The target is the large ribosomal subunit protein uL29 from Bacteroidota.

Target sequence: MANKKVEFNKGLKDMNVSDLQARIQEDQLRLKKLEFAHAISPLENPMNIRGLRRDIARLKTELKKKQLGI

Starting nanobody, numbered sequentially along the chain: QVQLVESGGGLVQAGGSLRLSCAVSGRTLSSYDFGWFRQAPGKEREFVAGILKIGGATYVADSAKGRFTISRDNAKNSVYLQMDSLKPEDTALYYCAAYDYVPLSNPFGEEGVDYWGQGTQVTVSS

The two are predicted to dock like this:
Amino acid sequence: MANKKVEFNKGLKDMNVSDLQARIQEDQLRLKKLEFAHAISPLENPMNIRGLRRDIARLKTELKKKQLGI
Amino acid sequence: QVQLVESGGGLVQAGGSLRLSCAVSGRTLSSYDFGWFRQAPGKEREFVAGILKIGGATYVADSAKGRFTISRDNAKNSVYLQMDSLKPEDTALYYCAAYDYVPLSNPFGEEGVDYWGQGTQVTVSS
């Protein structure tokens, strides 16, 4: 049985530069919305923000690898 | 505001095929990630297949791998589940699900679904 986490990571490697850039833009916009909501209501759970920042970092790493050819 | 309407269910003999449709209204298809879930009598609802809005990557549960294909058609604002080689154990109520966002670390979790359809019944007889 294939693990969803494993399949999603493989799907990430199949994304071209344009798709990675588009996903990063979407995630950055979502992060801005979460940061704004947190500023208005600081008691919201910050783990969603931390998780999203980590995901964006993963996407940027993959983008850089594809741009460098490694 | 987003409305999901499933269709295409019905009675089919084992080995047969069905194509389920999920018509999306209120918003454009390209704004969402989509999943298909199913619930058999007396069982918990389970993930069947999913498709991402960016990149178009698809995910299929092991029980359906090689037999089911998820796709989307932006012109018809619809998501499809092509079900081939159907088995009696595929009998269930099939739901279309839409996500505003699917995280990288937990894609297509049921708890993350933002919008549900009402379901379409699929019955596979032996």

All structures and binding effects described here come from computation, and none has been measured.

What happens when the starting nanobody takes two mutations, Leu29 to Ser in CDR1 and Ala57 to Val in CDR2?

Prediction: This design is a better predicted binder and becomes the running best. Position 29 makes no lasting contact with the target in either form. Ala57 makes none either, but the larger, branched valine reaches the target's Gly11 and Met15. Glycine leaves room on a helix surface and methionine offers a nonpolar partner, so this packing is the likelier source of the gain, although neither mutation is tested alone.

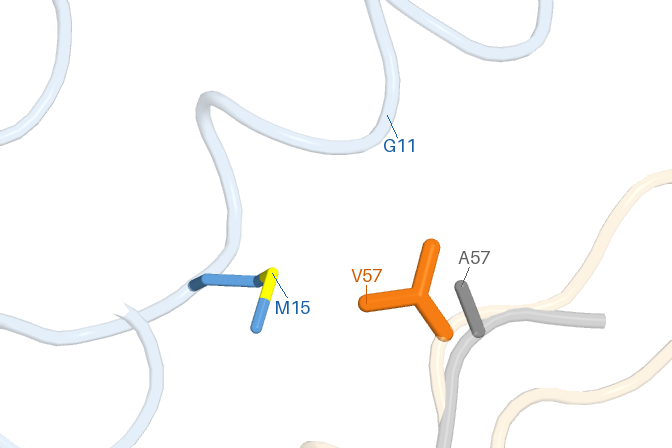
Ala57 to Val beside the target's Gly11 and Met15, with the old side chain gray, the new one orange and target residues blue. These views use one predicted model apiece and draw its polar contacts as dashes; the discussion ignores those that don't recur across predictions.

How does the running best respond to Tyr32 to Leu in CDR1, together with Asn106 to Arg, Gly109 to Ala and Gly112 to Asn in CDR3?

Prediction: The two designs score about level, so the mutations are dropped. None of the new side chains holds on to the target. Gly109's faint touch on the target's Lys4 disappears, as do contacts from the binder's Phe47 and Pro107 to target Lys4 and Lys5, which suggests that these contacts count for little.

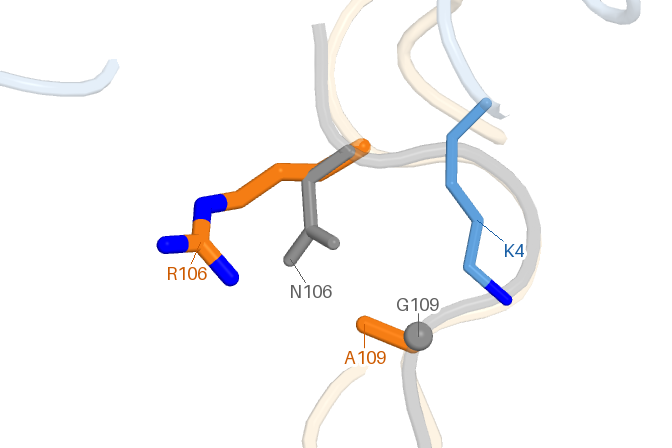
Gly109 to Ala and Asn106 to Arg, with the target's Lys4.

What does Tyr101 to Glu, in CDR3, do on its own?

Prediction: It makes a far poorer predicted binder and is discarded. Tyr101 hydrogen-bonds to the target's Arg23 and Asp27 and lies against both of them and Arg30. With glutamate, no reliable pose emerges. The arginines might seem to invite an acid, but the mutation removes a broad ring and puts negative charge near Asp27, and either could be costly.

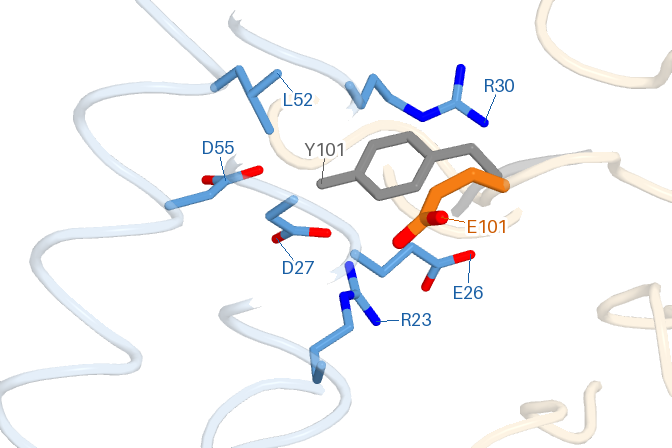
Tyr101 to Glu, overlaid on the running best's pose, with target Arg23, Asp27 and Arg30.

Does Ser105 to Gly, also in CDR3, change the picture?

Prediction: The design scores much like the running best, which stays. Ser105 makes a backbone hydrogen bond to the target's Asp55, whereas glycine only grazes target Lys5, Asp55 and Arg58. That bond appears dispensable.

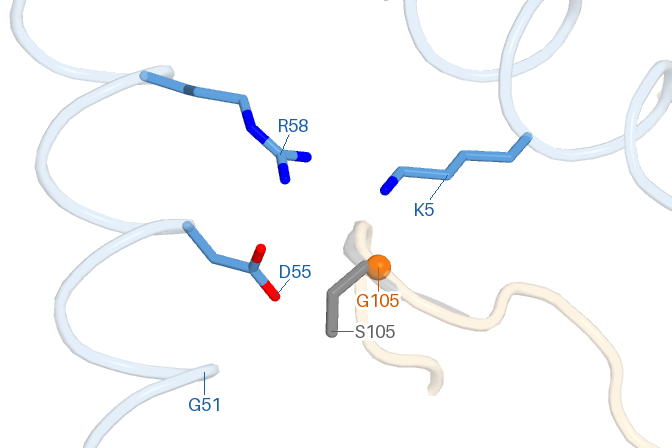
Ser105 to Gly, with target Lys5, Asp55 and Arg58.

What about Gly109 to Ser, further along the same loop?

Prediction: Predicted binding is essentially unchanged, and glycine is retained. Both residues just brush the target's Lys4, so the added hydroxyl finds no steady partner. The binder's Val102 loses its contact with target Phe8 at no evident cost.

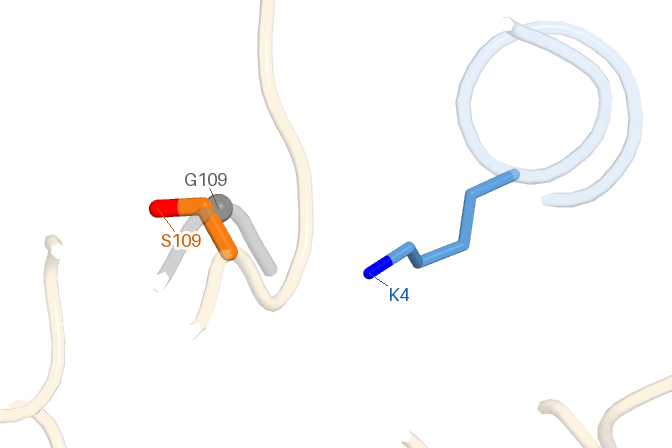
Gly109 to Ser near the target's Lys4.

How does a design fare with Leu52 to Gln, Ile54 to His and Tyr59 to His in CDR2, plus Leu104 to Trp in CDR3?

Prediction: It scores below the running best and is set aside. Gln52, His54 and His59 gain hydrogen bonds to the target's Arg23, Glu26 and Glu7, respectively. However, positions 52 and 59 stop covering target Phe8, and position 54 leaves Met15 and Asp19. Trp104 spreads to target Gly11, Met15 and Arg23 but gives up leucine's contact with Leu59 and its backbone bond to Asp55. The exposed hydrogen bonds may not repay the lost packing, though no single mutation can be blamed.

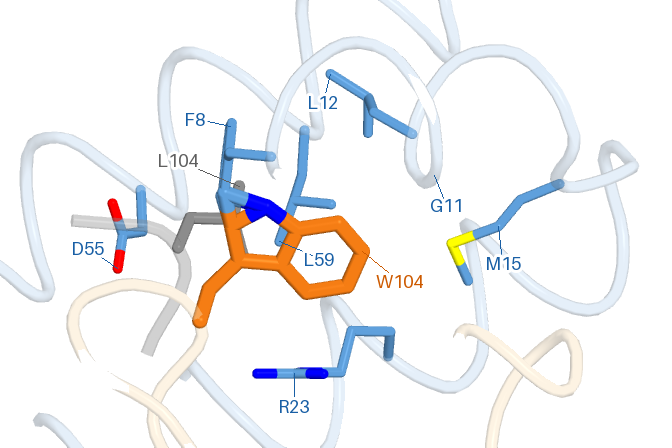
Leu104 to Trp among target Phe8, Leu12, Met15, Arg23, Asp55 and Leu59.

What follows from Gly55 to Tyr in CDR2?

Prediction: The design falls far below the running best and is not kept. The binder's Gly55 only skims the target's Asp19, yet the tyrosine version cannot be docked with confidence. There may be no room for a ring, or the loop may need a backbone shape that glycine adopts most easily.

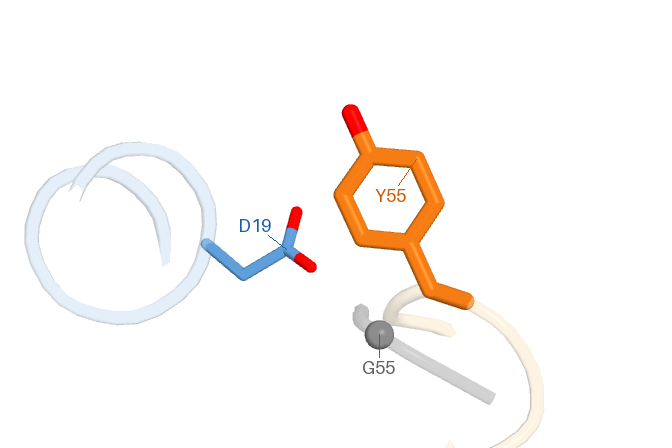
Gly55 to Tyr, overlaid on the running best's pose, near target Asp19.

What is the effect of pairing Tyr59 to Arg with Tyr101 to Phe?

Prediction: A far poorer predicted binder results, and both tyrosines stay. Tyr59 rests on the target's Glu7 and Phe8, while Tyr101 hydrogen-bonds to target Arg23 and Asp27. The pair of mutations removes one ring and the other's hydroxyl, but with no trustworthy pose the contacts cannot show what causes the drop.

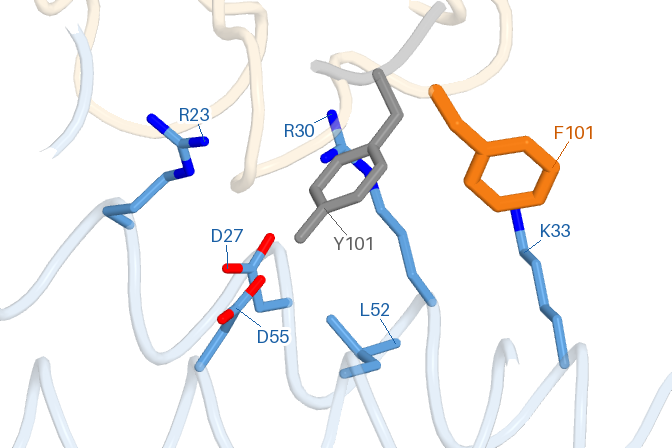
Tyr101 to Phe, with target Arg23, Asp27, Arg30 and Leu52.

What if the same positions take Tyr59 to Phe and Tyr101 to Thr?

Prediction: This design scores below the running best and is dropped. Phe59 keeps the target's Phe8 but loses Glu7. Thr101 still touches target Arg23 and Arg30, without tyrosine's hydrogen bonds or its contact with Asp27. The binder's Phe47, Val102 and Pro107 also shed contacts. Threonine may be too small to replace a ring, though its effect is not isolated.

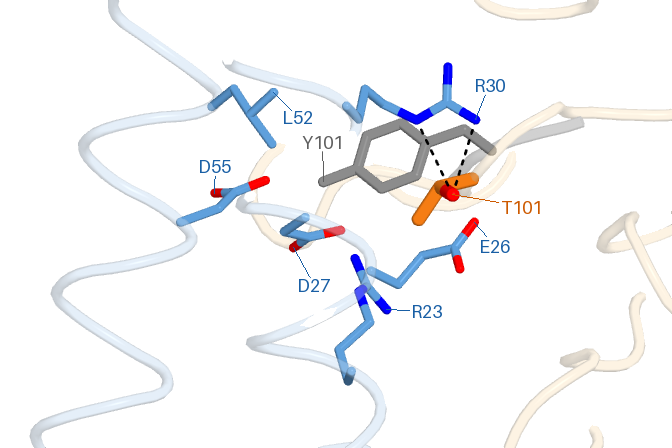
Tyr101 to Thr, with target Arg23, Asp27 and Arg30.

Where does a design land with Asp33 to Asn in CDR1, Tyr59 to Arg in CDR2, and Ser105 to Gly and Gly112 to Glu in CDR3?

Prediction: It scores above the running best and takes its place, carrying all four mutations forward. Positions 33 and 112 have no stable target contact before or after. Arg59 leaves the target's Glu7 and Phe8 to lie against Lys4, despite their like charges, and Gly105 gives up serine's backbone bond to target Asp55. The binder's Ile54 gains packing on target Glu26, while Phe47, Val102 and Pro107 lose contacts. These shifts do not readily explain the gain, which belongs to the combination.

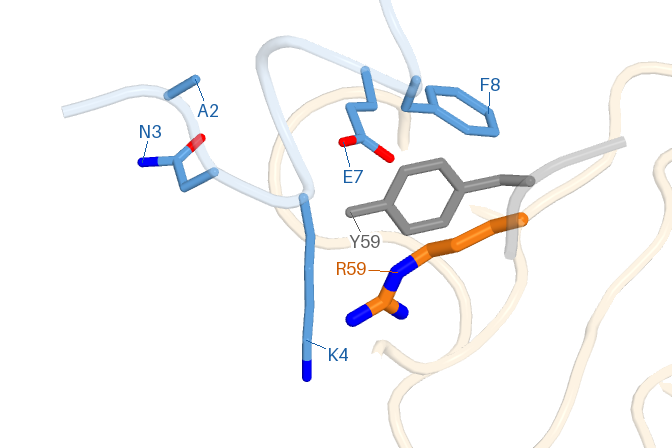
Tyr59 to Arg, with target Lys4, Glu7 and Phe8.

How is Leu104 to Arg received in CDR3?

Prediction: The mutant is a far poorer predicted binder, so leucine remains. Leu104 nestles among the target's Phe8, Leu12, Arg23, Asp55 and Leu59, with a backbone hydrogen bond to Asp55. Arginine yields no dependable pose. Although Asp55 could pair with it, the site is largely nonpolar and probably penalizes a buried charge.

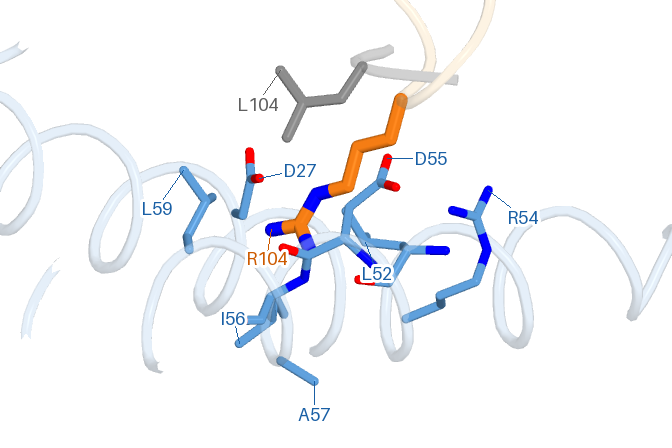
Leu104 to Arg, overlaid on the running best's pose, with target Asp27, Leu52, Asp55 and Leu59.

What comes of Pro107 to Met in the same loop?

Prediction: It scores below the running best and is not adopted. Proline sits against the target's Phe8, whereas methionine lies on Glu7 and the pose moves. The binder's Arg59 trades target Lys4 for a salt bridge with Glu7, but binder Leu52 also loses Phe8. Proline's rigid ring plausibly holds the loop where Phe8 can be covered.

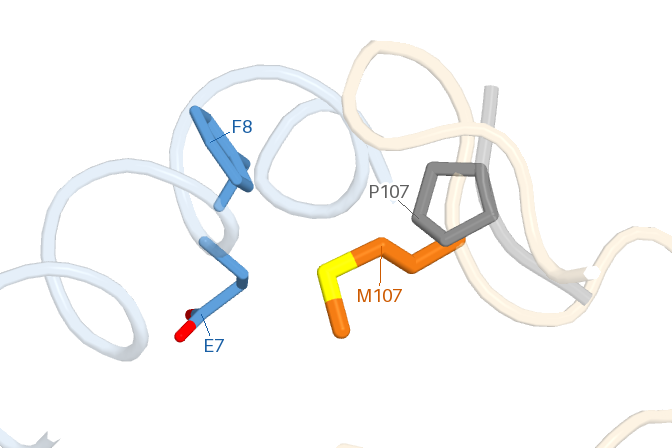
Pro107 to Met, with target Glu7 and Phe8.

How do Leu104 to Trp and Gly105 to Glu perform together?

Prediction: They give a poorer predicted binder and are left behind. Trp104 gains a hydrogen bond to the target's Asp27 but loses Leu12 and the backbone bond to Asp55. Glu105, replacing a glycine that scarcely meets the target, forms a salt bridge with Lys5 yet sits close to the like-charged Asp55. The binder's Tyr101 also loses its bond to target Arg23. Tryptophan's bulk, the charge repulsion or both could be responsible.

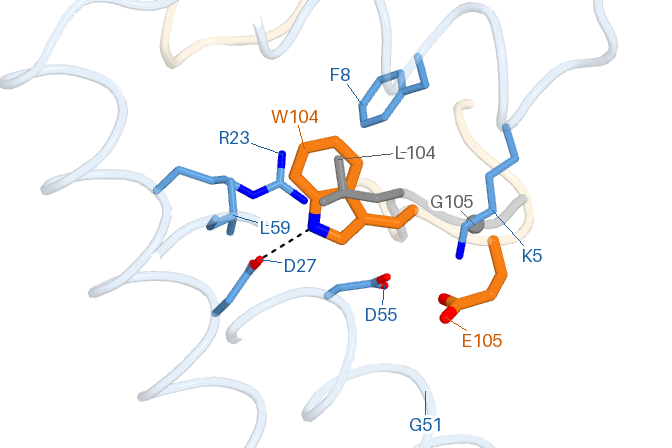
Leu104 to Trp and Gly105 to Glu, with target Lys5, Phe8, Asp27, Asp55 and Leu59.

What results from Lys53 to Arg and Arg59 to Tyr in CDR2, combined with Gly105 to Ser and Asn106 to Gly in CDR3?

Prediction: The design scores below the running best, which is retained. Arg53 preserves lysine's salt bridge with the target's Glu26. Tyr59 moves from target Lys4 to Glu7, Ser105 hydrogen-bonds to Asp55, and Gly106 picks up a glancing contact with Lys4. The pose shifts, however, separating binder Leu52 from target Phe8, binder Leu104 from target Leu12, and framework Lys65 from target Glu7. The lost nonpolar packing may matter most, but it cannot be traced to one mutation.

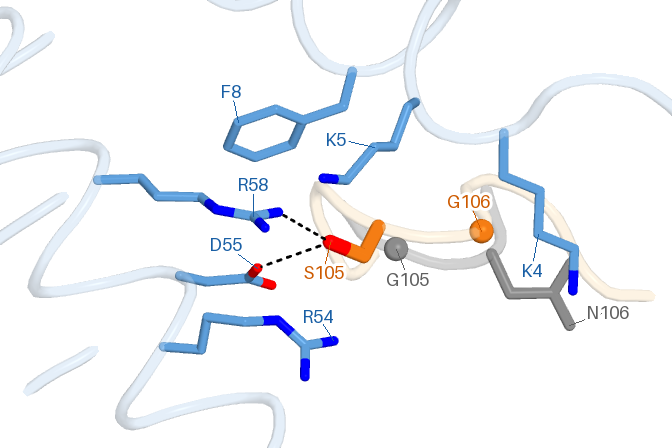
Gly105 to Ser and Asn106 to Gly, with target Lys4, Lys5 and Asp55.

What does Gly105 to Ser do by itself?

Prediction: It scores on a par with the running best, and glycine stays. Serine leans on the target's Lys4 and Phe8, in place of glycine's light contacts with Lys5 and Asp55. As with the reverse swap earlier, either small residue seems to serve.

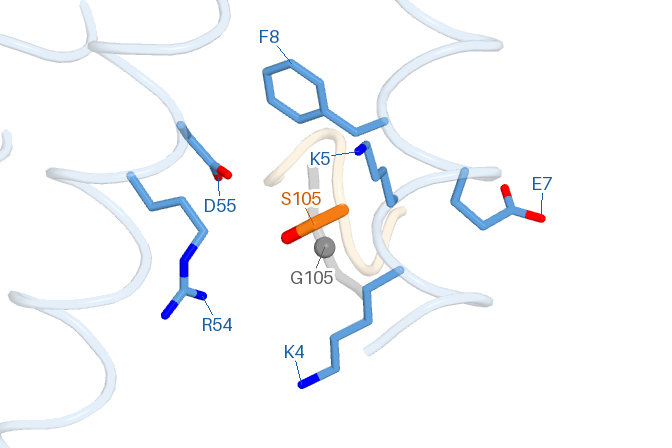
Gly105 to Ser, with target Lys4, Lys5, Phe8 and Asp55.

How does Tyr101 to Phe fare as a single mutation?

Prediction: This is a better predicted binder and becomes the running best. Without the hydroxyl, the ring gives up its hydrogen bonds to the target's Arg23 and Asp27, keeps Arg30 and reaches Leu52, a nonpolar neighbor that plausibly suits it. Binder Val57 gains target Leu12, and Gly105 forms a backbone bond to target Lys5. Binder Arg59 moves from Lys4 to Lys5, and framework Lys65 loses its salt bridge.

Phe101 and Arg59 scored far below an earlier running best when introduced together. The present design also carries Asn33, Gly105 and Glu112, so the pair's effect appears to depend on its surroundings.

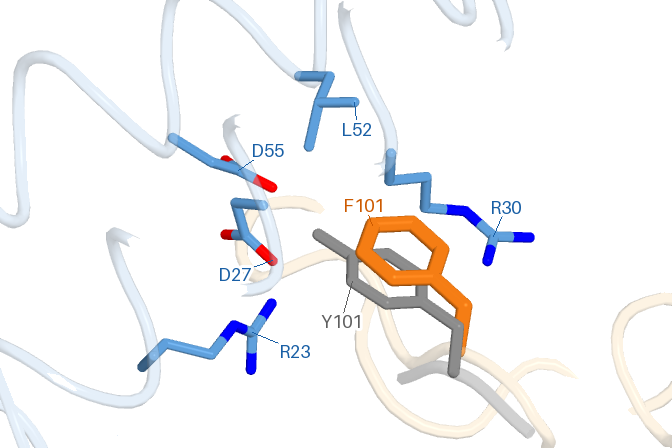
Tyr101 to Phe, with target Arg23, Asp27, Arg30 and Leu52.

What happens with Arg59 to His and Leu104 to Glu?

Prediction: The design scores far below the running best and is discarded. Arg59 lies against the target's Lys5 and Phe8, while Leu104 fills the space between target Leu12, Arg23, Asp55 and Leu59. The mutant has no convincing pose. An acid in that mostly nonpolar site, next to Asp55, is the likelier culprit, though histidine may contribute.

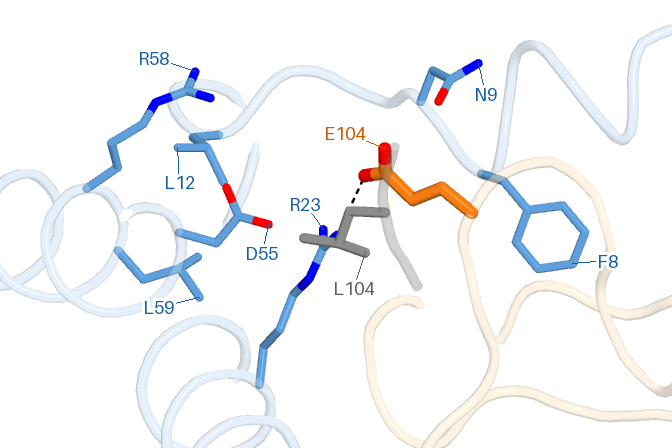
Leu104 to Glu, with target Phe8, Leu12, Arg23, Asp55 and Leu59.

How do Val102 to Gly and Gly105 to His affect the design?

Prediction: Together they make a far poorer predicted binder, and neither is kept. Val102 and Gly105 form backbone hydrogen bonds to the target's Arg23 and Lys5, respectively, and no credible pose remains after the mutations. Glycine may loosen CDR3, or histidine may crowd it. The two effects cannot be separated.

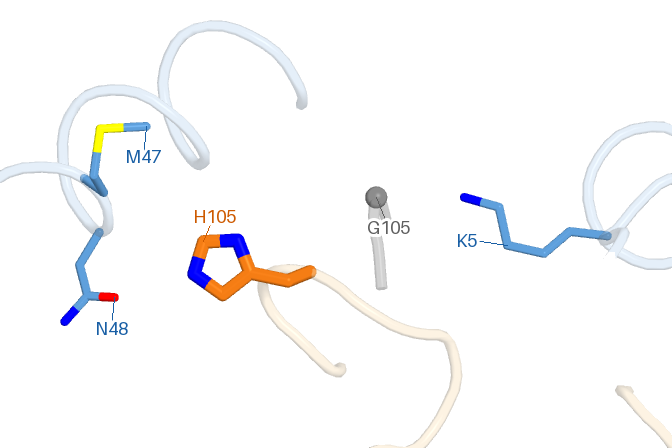
Gly105 to His, overlaid on the running best's pose, with target Lys5, Met47 and Asn48.

The best design overall carries Leu29 to Ser, Asp33 to Asn, Ala57 to Val, Tyr59 to Arg, Tyr101 to Phe, Ser105 to Gly and Gly112 to Glu. It is a far better predicted binder than the starting nanobody, and its interface is modelled with confidence.

Final sequence: QVQLVESGGGLVQAGGSLRLSCAVSGRTSSSYNFGWFRQAPGKEREFVAGILKIGGVTRVADSAKGRFTISRDNAKNSVYLQMDSLKPEDTALYYCAAYDFVPLGNPFGEEEVDYWGQGTQVTVSS

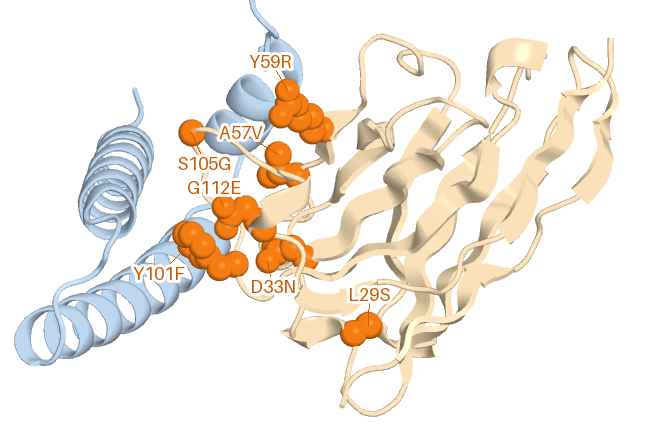
The whole final complex, with the target pale blue, the binder pale orange and side chains that differ from the start as orange spheres.

On this target, the predictions favor nonpolar coverage of the helical surface around Phe8, Leu12, Met15 and Leu59, supplied by the binder's Leu52, Val57, Leu104 and Pro107. Binder position 101 does best with phenylalanine against target Arg30 and Leu52, at least alongside the other retained mutations. Binder Ile54 covers the target helix from Asp19 to Glu26, and a positive side chain at 53 pairs with Glu26. Arg59 packs against target Lys5 and Phe8, though its own contribution is not isolated. CDR3 adds backbone hydrogen bonds to target Lys5, Arg23 and Asp55.

The predictions also favor keeping binder position 55 as glycine and 105 small. They disfavor charge at 104, glutamate at 101, methionine at 107 and, less certainly, tryptophan at 104. Designs that gain a hydrogen bond or salt bridge while giving up packing on the target's Phe8 or Leu12 tend to be poorer predicted binders.